# Reading an interface: a minibinder for 4-carboxymuconolactone decarboxylase

The target was 4-carboxymuconolactone decarboxylase from Nonomuraea, possibly just one domain of it. Its binding site was a largely helical surface where hydrophobic side chains lay beside charged and polar ones.

Target sequence: MKEPLNFAMTVEHLFAEVWSREAISDRDRRLLLVGLLVGQGLDEAVEVQLETALRTGDLSAEELRETVVFLTHYAGWARGARLNALAEDLIDRVIMN

Starting minibinder, 82 residues: PDEIIKFFLSVLNSNDGDKEKLEEALKLLKKELKKQQKAVDEFKKNSKDLDDDDKKELKERLKALNILDMMVTFLIIFLHNQ

Here is the predicted structure of the unmutated complex.
Amino acid sequence: MKEPLNFAMTVEHLFAEVWSREAISDRDRRLLLVGLLVGQGLDEAVEVQLETALRTGDLSAEELRETVVFLTHYAGWARGARLNALAEDLIDRVIMN
Amino acid sequence: PDEIIKFFLSVLNSNDGDKEKLEEALKLLKKELKKQQKAVDEFKKNSKDLDDDDKKELKERLKALNILDMMVTFLIIFLHNQ
Repeated sequence: MKEPLNFAMTVEHLFAEVWSREAISDRDRRLLLVGLLVGQGLDEAVEVQLETALRTGDLSAEELRETVVFLTHYAGWARGARLNALAEDLIDRVIMN
Repeated sequence: PDEIIKFFLSVLNSNDGDKEKLEEALKLLKKELKKQQKAVDEFKKNSKDLDDDDKKELKERLKALNILDMMVTFLIIFLHNQ
């Protein structure tokens, strides 16, 4: 019998322990994760993170645009262009509508 | 939010690492995420005169968005790294 407890315990640990630690903020964690996801080319997960950040107020439209400017310098031209297009689409859908 | 977490764990336990079933679970979580996004948008649209009960419900829906976001992102990364 396969033991699903290890996976479930991993998910439970992620939510209860890692995200409750105080040395960095939840906003810091989100920005780190966005950078990681952009670097991995996981645009769908980038969209999920940024859309939530806009809806919760974790990032303003201005802050999102500054994030795009910053990450474009390090993620490469193609990934930066896709990130910018994604960010402006999100601002239009979440903030302007 | 406890119900969303129980749903997530129930799907994962029934799927036991089956990639196709995990992809189906991801689709269902994305659908729930979209539903909560719309609910939050409706609260903000009517936010002028929120009473204390409405403010509490909005806070809980924002927490649900963050939890769903973490679950969806986790599954996307997990399936990518298979």

Binder helix 3 supplied most of the starting contacts, reaching from target Phe7 and Phe15 to Leu37, Val48 and Thr56. Helix 2 met target Glu44, Val48 and Arg55, while helix 1 lay against Phe7, Ala8 and Val11.

All structures and binding outcomes here were computed, not measured. A script chose the binder mutations. Each candidate was compared with the parent, the best design so far, and its mutations were carried forward only if predicted binding improved.

## 1. p.Leu33Phe

Introduced into the parent, p.Leu33Phe produced no net change in predicted binding. Phenylalanine rested on target Val48 as leucine had, suggesting room for a ring but little reward. Binder Gln37 also gained a hydrogen bond to target Glu51.

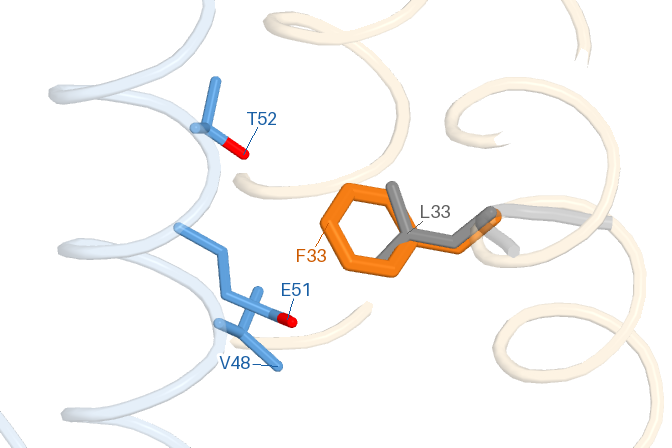
The p.Leu33Phe site beside target Val48, Glu51 and Thr52, with the old side chain gray, the new one orange and target residues blue. Only one of the repeated predictions is pictured each time, with dashes for its possible hydrogen bonds; the description keeps to bonds found in a majority of the models.

## 2. p.Phe74Leu + p.His80Tyr

The p.Phe74Leu + p.His80Tyr variant was predicted to bind much like the parent. The smaller Leu74 kept target Phe7 and Leu14 but lost Val11, while Tyr80 retained histidine's contact with target Leu42. Gains and losses elsewhere may have balanced.

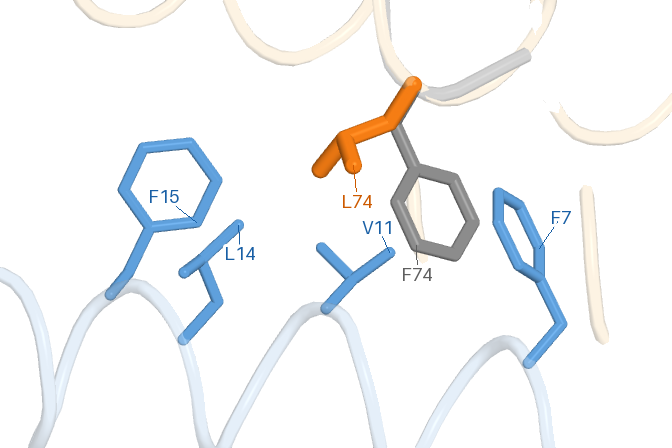
The p.Phe74Leu site with target Phe7, Val11, Leu14 and Phe15.

## 3. p.Ile76Gln + p.Ile77Ser

Modelling p.Ile76Gln + p.Ile77Ser suggested poorer binding. Binder Ile76 had covered target Glu44 and Ala45, but glutamine kept only Ala45. Ile77 had rested on target Leu37, which serine merely grazed. Replacing hydrophobic side chains with polar ones probably weakened the packing, though neither mutation was tested alone.

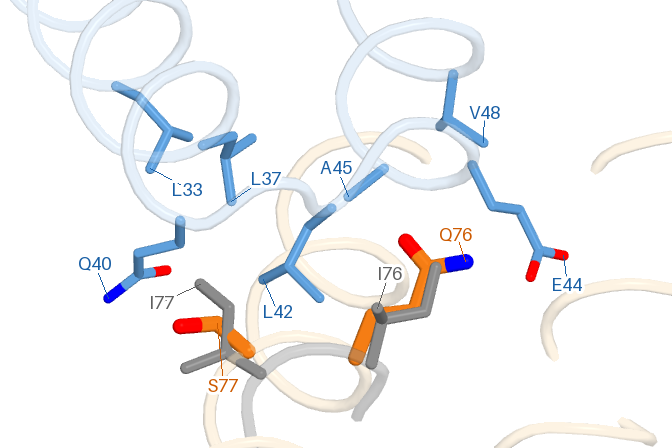
The p.Ile76Gln + p.Ile77Ser sites with target Leu37, Leu42, Glu44 and Ala45.

## 4. p.Asp41Arg + p.Ile76His

With p.Asp41Arg + p.Ile76His swapped in, the binder ended up weaker in the prediction. No reliable pose emerged, so the new contacts were unknown. Binder Asp41 had formed a salt bridge with target Arg55, which another arginine might repel, and histidine may have fitted poorly where Ile76 met target Glu44 and Ala45.

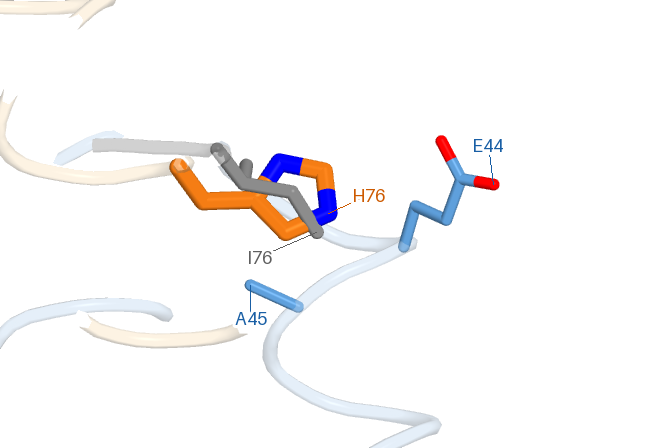
The p.Ile76His site with target Glu44 and Ala45.

## 5. p.Leu62Val

In this parent, p.Leu62Val left predicted binding essentially unchanged. The shorter valine still reached target Thr56. Binder Leu65 lost its contact with target Arg55, at no evident cost.

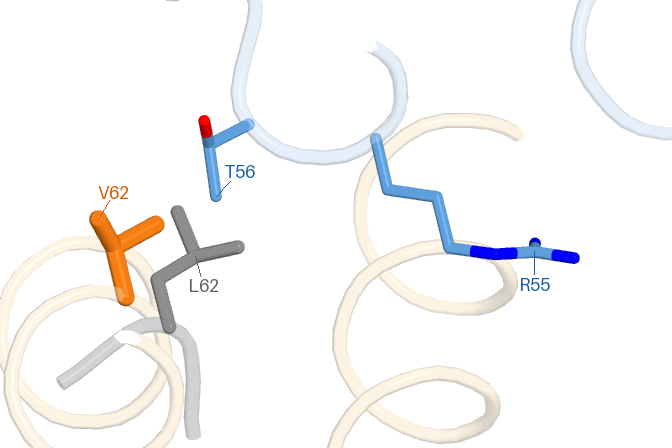
The p.Leu62Val site with target Arg55 and Thr56.

## 6. p.Asp16Asn + p.Phe78Tyr

The p.Asp16Asn + p.Phe78Tyr variant was no different from the parent in computed binding. The binder's loop residue 16 gave up only a glancing contact with target Pro4. Tyr78 preserved the aromatic contact with target Phe7, apparently accommodating its added hydroxyl.

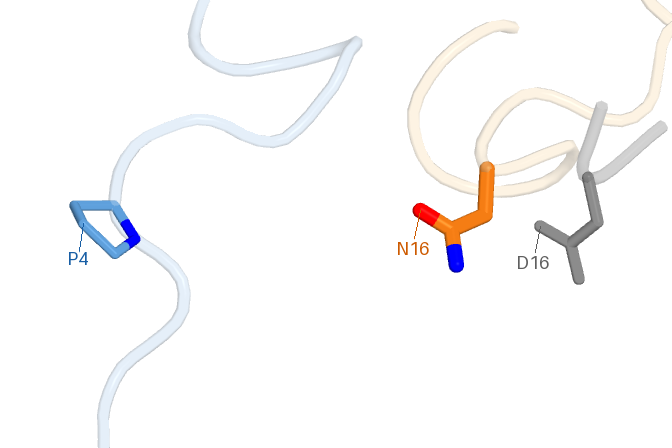
The p.Asp16Asn site near target Pro4.

## 7. p.Ile77Leu + p.Phe78Tyr

Modelling p.Ile77Leu + p.Phe78Tyr suggested unchanged binding. Leu77 traded isoleucine's packing against target Leu37 for light contacts with Leu36, Leu37, Gln40 and Leu42. Tyr78 again met target Phe7. A looser fit at binder position 77 thus seemed tolerable, at least with a hydrophobic replacement.

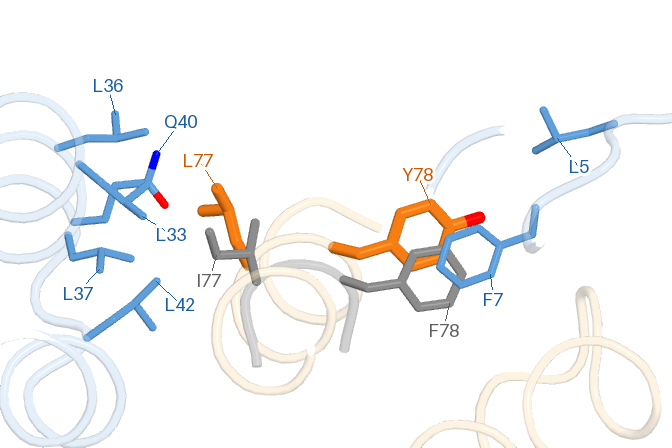
The p.Ile77Leu + p.Phe78Tyr sites with target Phe7, Leu36, Leu37, Gln40 and Leu42.

## 8. p.Gln37Asn

With p.Gln37Asn swapped in, the design became a stronger predicted binder, and the new parent. Glutamine had simply lain against target Arg55. Asparagine, one methylene shorter, kept that contact and hydrogen-bonded to target Glu51 and Arg55, plausibly because its amide was better placed. The pose also shifted, rearranging contacts around target Phe7, Val11 and Phe15, so the benefit may not have been wholly local.

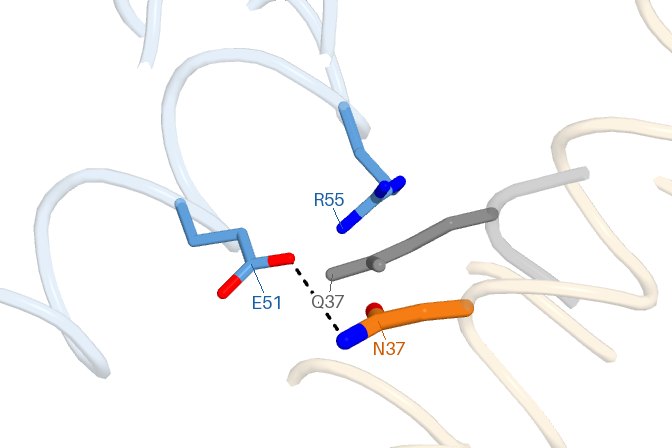
The p.Gln37Asn site with target Glu51 and Arg55.

## 9. p.Leu33Ile + p.Leu62His

Introduced into the parent, p.Leu33Ile + p.Leu62His produced no net change in predicted binding. Ile33 only brushed target Val48, where leucine had packed, while His62 maintained the contact with target Thr56. In the shifted pose, binder Asn37 gained a backbone hydrogen bond with target Arg55, perhaps offsetting lost packing.

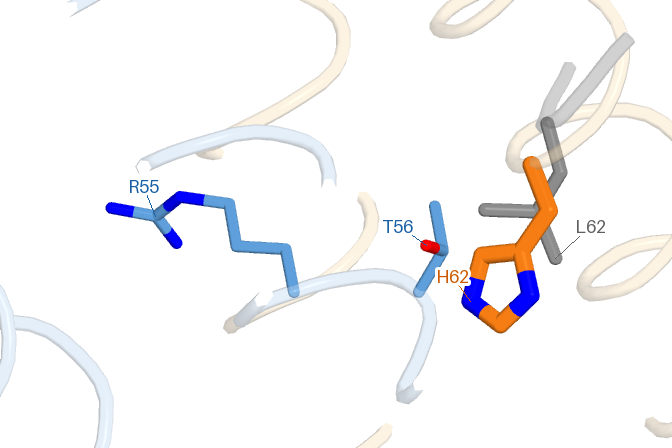
The p.Leu62His site with target Arg55 and Thr56.

## 10. p.Leu29Ile

The p.Leu29Ile variant was expected to bind about as well as the parent. Neither side chain engaged the target consistently. The pose moved and some hydrophobic contacts changed, without a net effect.

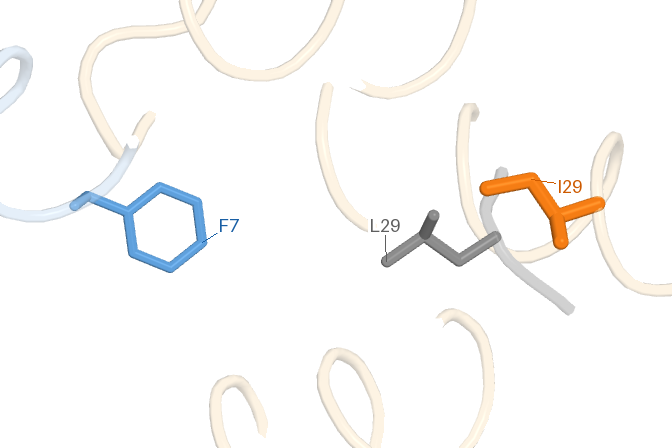
The p.Leu29Ile site with target Phe7.

## 11. p.Val40Ala + p.Ala64Pro

Modelling p.Val40Ala + p.Ala64Pro suggested poorer binding. Ala40 lost valine's faint contact with target Arg55, and binder Lys44 lost its hydrogen bond to that arginine's backbone. Position 64 had no stable target contact either way, but proline lacks a backbone amide hydrogen and may have distorted binder helix 3. Either mutation could have been responsible.

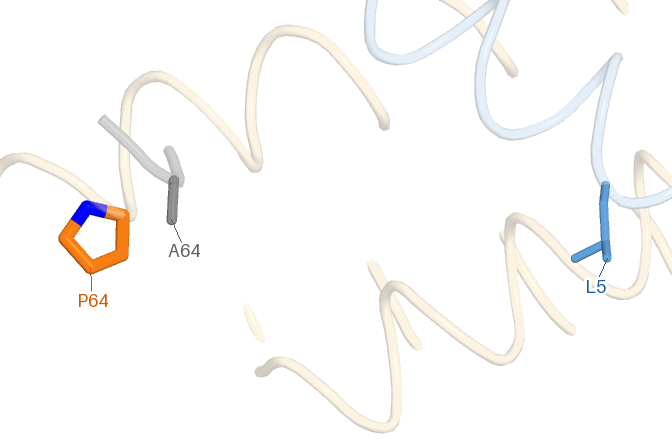
The p.Ala64Pro site with target Leu5.

## 12. p.Ile67Val

With p.Ile67Val swapped in, the binder was predicted to perform like the parent. Isoleucine had touched target Ala8 and Glu12, whereas valine held no lasting contact, so those interactions seemed dispensable.

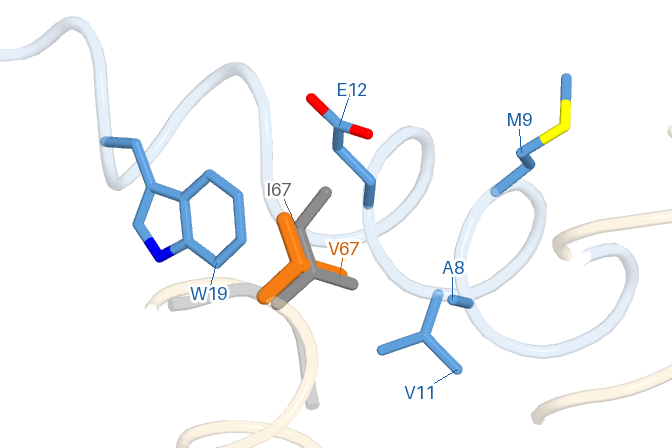
The p.Ile67Val site with target Ala8, Val11 and Glu12.

## 13. p.Leu12Ile + p.Val72Ile

Introduced into the parent, p.Leu12Ile + p.Val72Ile produced a predicted gain in binding, and both mutations were carried forward. Binder position 12 had no consistent target contact before or after. Ile72 met target Val48 as valine had, possibly filling the space better with its extra carbon.

As the pose shifted, binder Thr73 gained packing against target Leu37 and binder Ile76 against target Leu42, while binder Asn37 lost its hydrogen bond to target Glu51. Neither mutation could be credited separately.

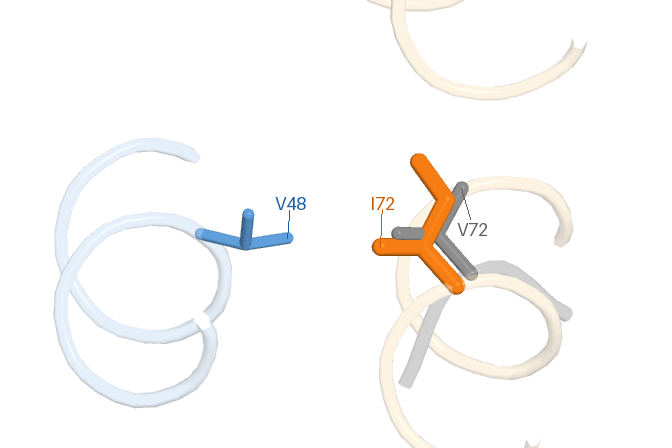
The p.Val72Ile site with target Val48.

## 14. p.Asn37Leu + p.Leu65Phe

The p.Asn37Leu + p.Leu65Phe variant was a far weaker predicted binder than the parent. Leu37 kept asparagine's contact with target Arg55 and added Thr52, but its side chain could not hydrogen-bond. Phe65 lost leucine's packing against target Arg55, and binder Ile76 slipped off target Leu42. Hydrophobic bulk may have suited this polar region poorly, although the contacts did not fully explain so large a loss.

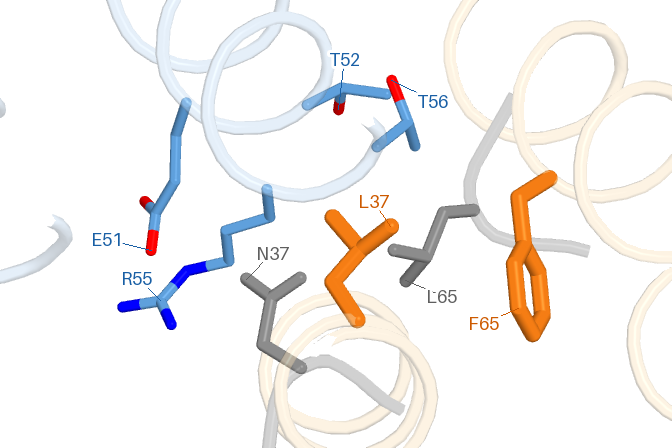
The p.Asn37Leu + p.Leu65Phe sites with target Glu51, Thr52, Arg55 and Thr56.

## 15. p.Leu62Val

Modelling p.Leu62Val in the current parent suggested poorer binding. As in candidate 5, valine kept target Thr56 while binder Leu65 lost target Arg55, yet that earlier candidate had been neutral. Those contacts did not explain the difference. The intervening mutations and pose shifts may have made this position less forgiving.

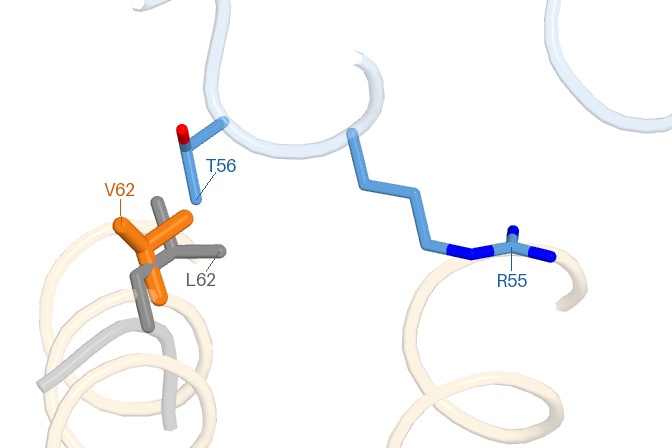
The p.Leu62Val site beside target Arg55 and Thr56.

## 16. p.Asn13Gly + p.Asp69Ala

With p.Asn13Gly + p.Asp69Ala swapped in, the design ended up a stronger predicted binder and became the parent. Binder residue 13 had no persistent target contact in either form. Asp69 had formed a salt bridge with target Arg30, hydrogen-bonded to Gln49 and packed against Val48, Gln49 and Thr52. Alanine retained the Thr52 contact and a backbone hydrogen bond with Gln49, and binder Met70 now reached that glutamine too.

Burying a carboxylate costs hydration, which the salt bridge may not have repaid, and alanine also favors helices. Still, the glycine could have contributed.

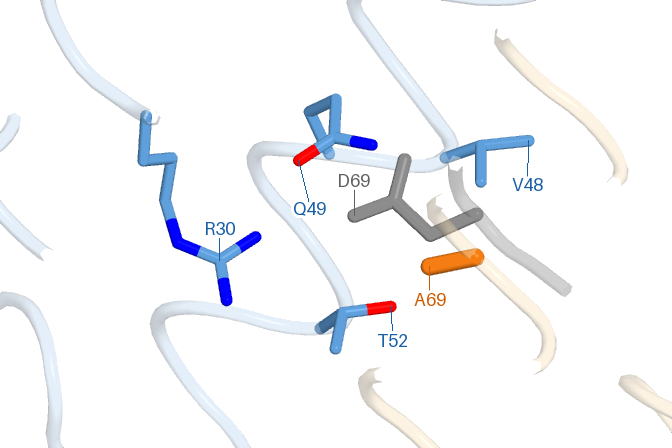
The p.Asp69Ala site with target Arg30, Val48, Gln49 and Thr52.

## 17. p.Leu65Ile

Introduced into the parent, p.Leu65Ile produced no net change in predicted binding. Leucine had rested against target Arg55 and isoleucine met Thr52 instead, apparently an even exchange.

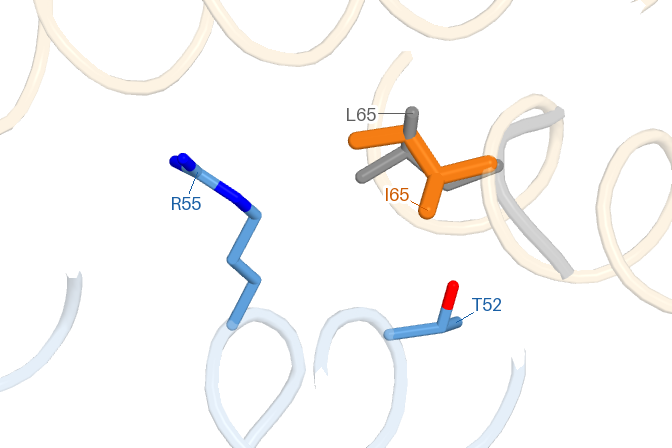
The p.Leu65Ile site with target Thr52 and Arg55.

## The final design and what the target favored

The best design was candidate 16, carrying p.Leu12Ile + p.Asn13Gly + p.Gln37Asn + p.Asp69Ala + p.Val72Ile. It was predicted to bind far better than the start, with a confidently modelled interface.

Final sequence: PDEIIKFFLSVIGSNDGDKEKLEEALKLLKKELKKQNKAVDEFKKNSKDLDDDDKKELKERLKALNILAMMITFLIIFLHNQ

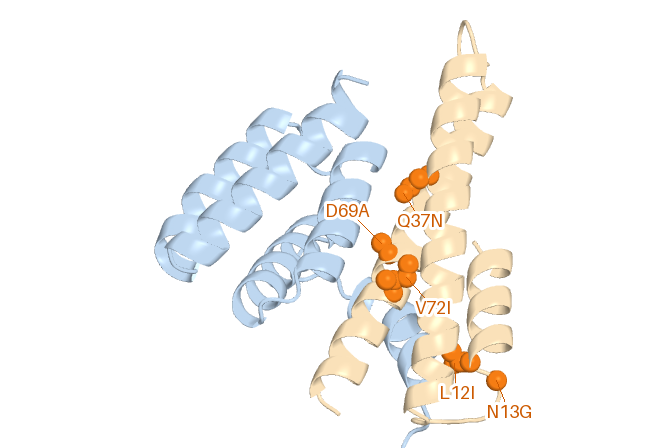
The final complex, with the target pale blue, the binder pale orange and side chains differing from the start as orange spheres.

The predictions favored a mostly hydrophobic face on binder helix 3. Met70, Met71, Phe74 and Phe78 covered the target patch of Phe7, Val11, Leu14, Phe15 and Trp19, helped by helix 1. Ile72 met target Val48, while Ile76 and Ile77 covered target Leu37, Leu42 and Ala45. Near target Gln49 and Thr52, the favored design had a small, uncharged Ala69, with binder Thr73 hydrogen-bonding to Gln49.

Around target Arg55, the predictions favored a short amide at binder position 37, an acid at 41, Lys44 to reach the backbone, and aliphatic side chains at 62 and 65, with leucine the safer choice at 62. Elsewhere, binder Lys30 paired with target Glu44 and binder Asn66 with target Arg30, though neither position was varied.

The combinations to avoid, on these predictions, were polar residues at binder positions 76 and 77, Arg41 with His76, Ala40 with a helical Pro64, and above all Leu37 with Phe65.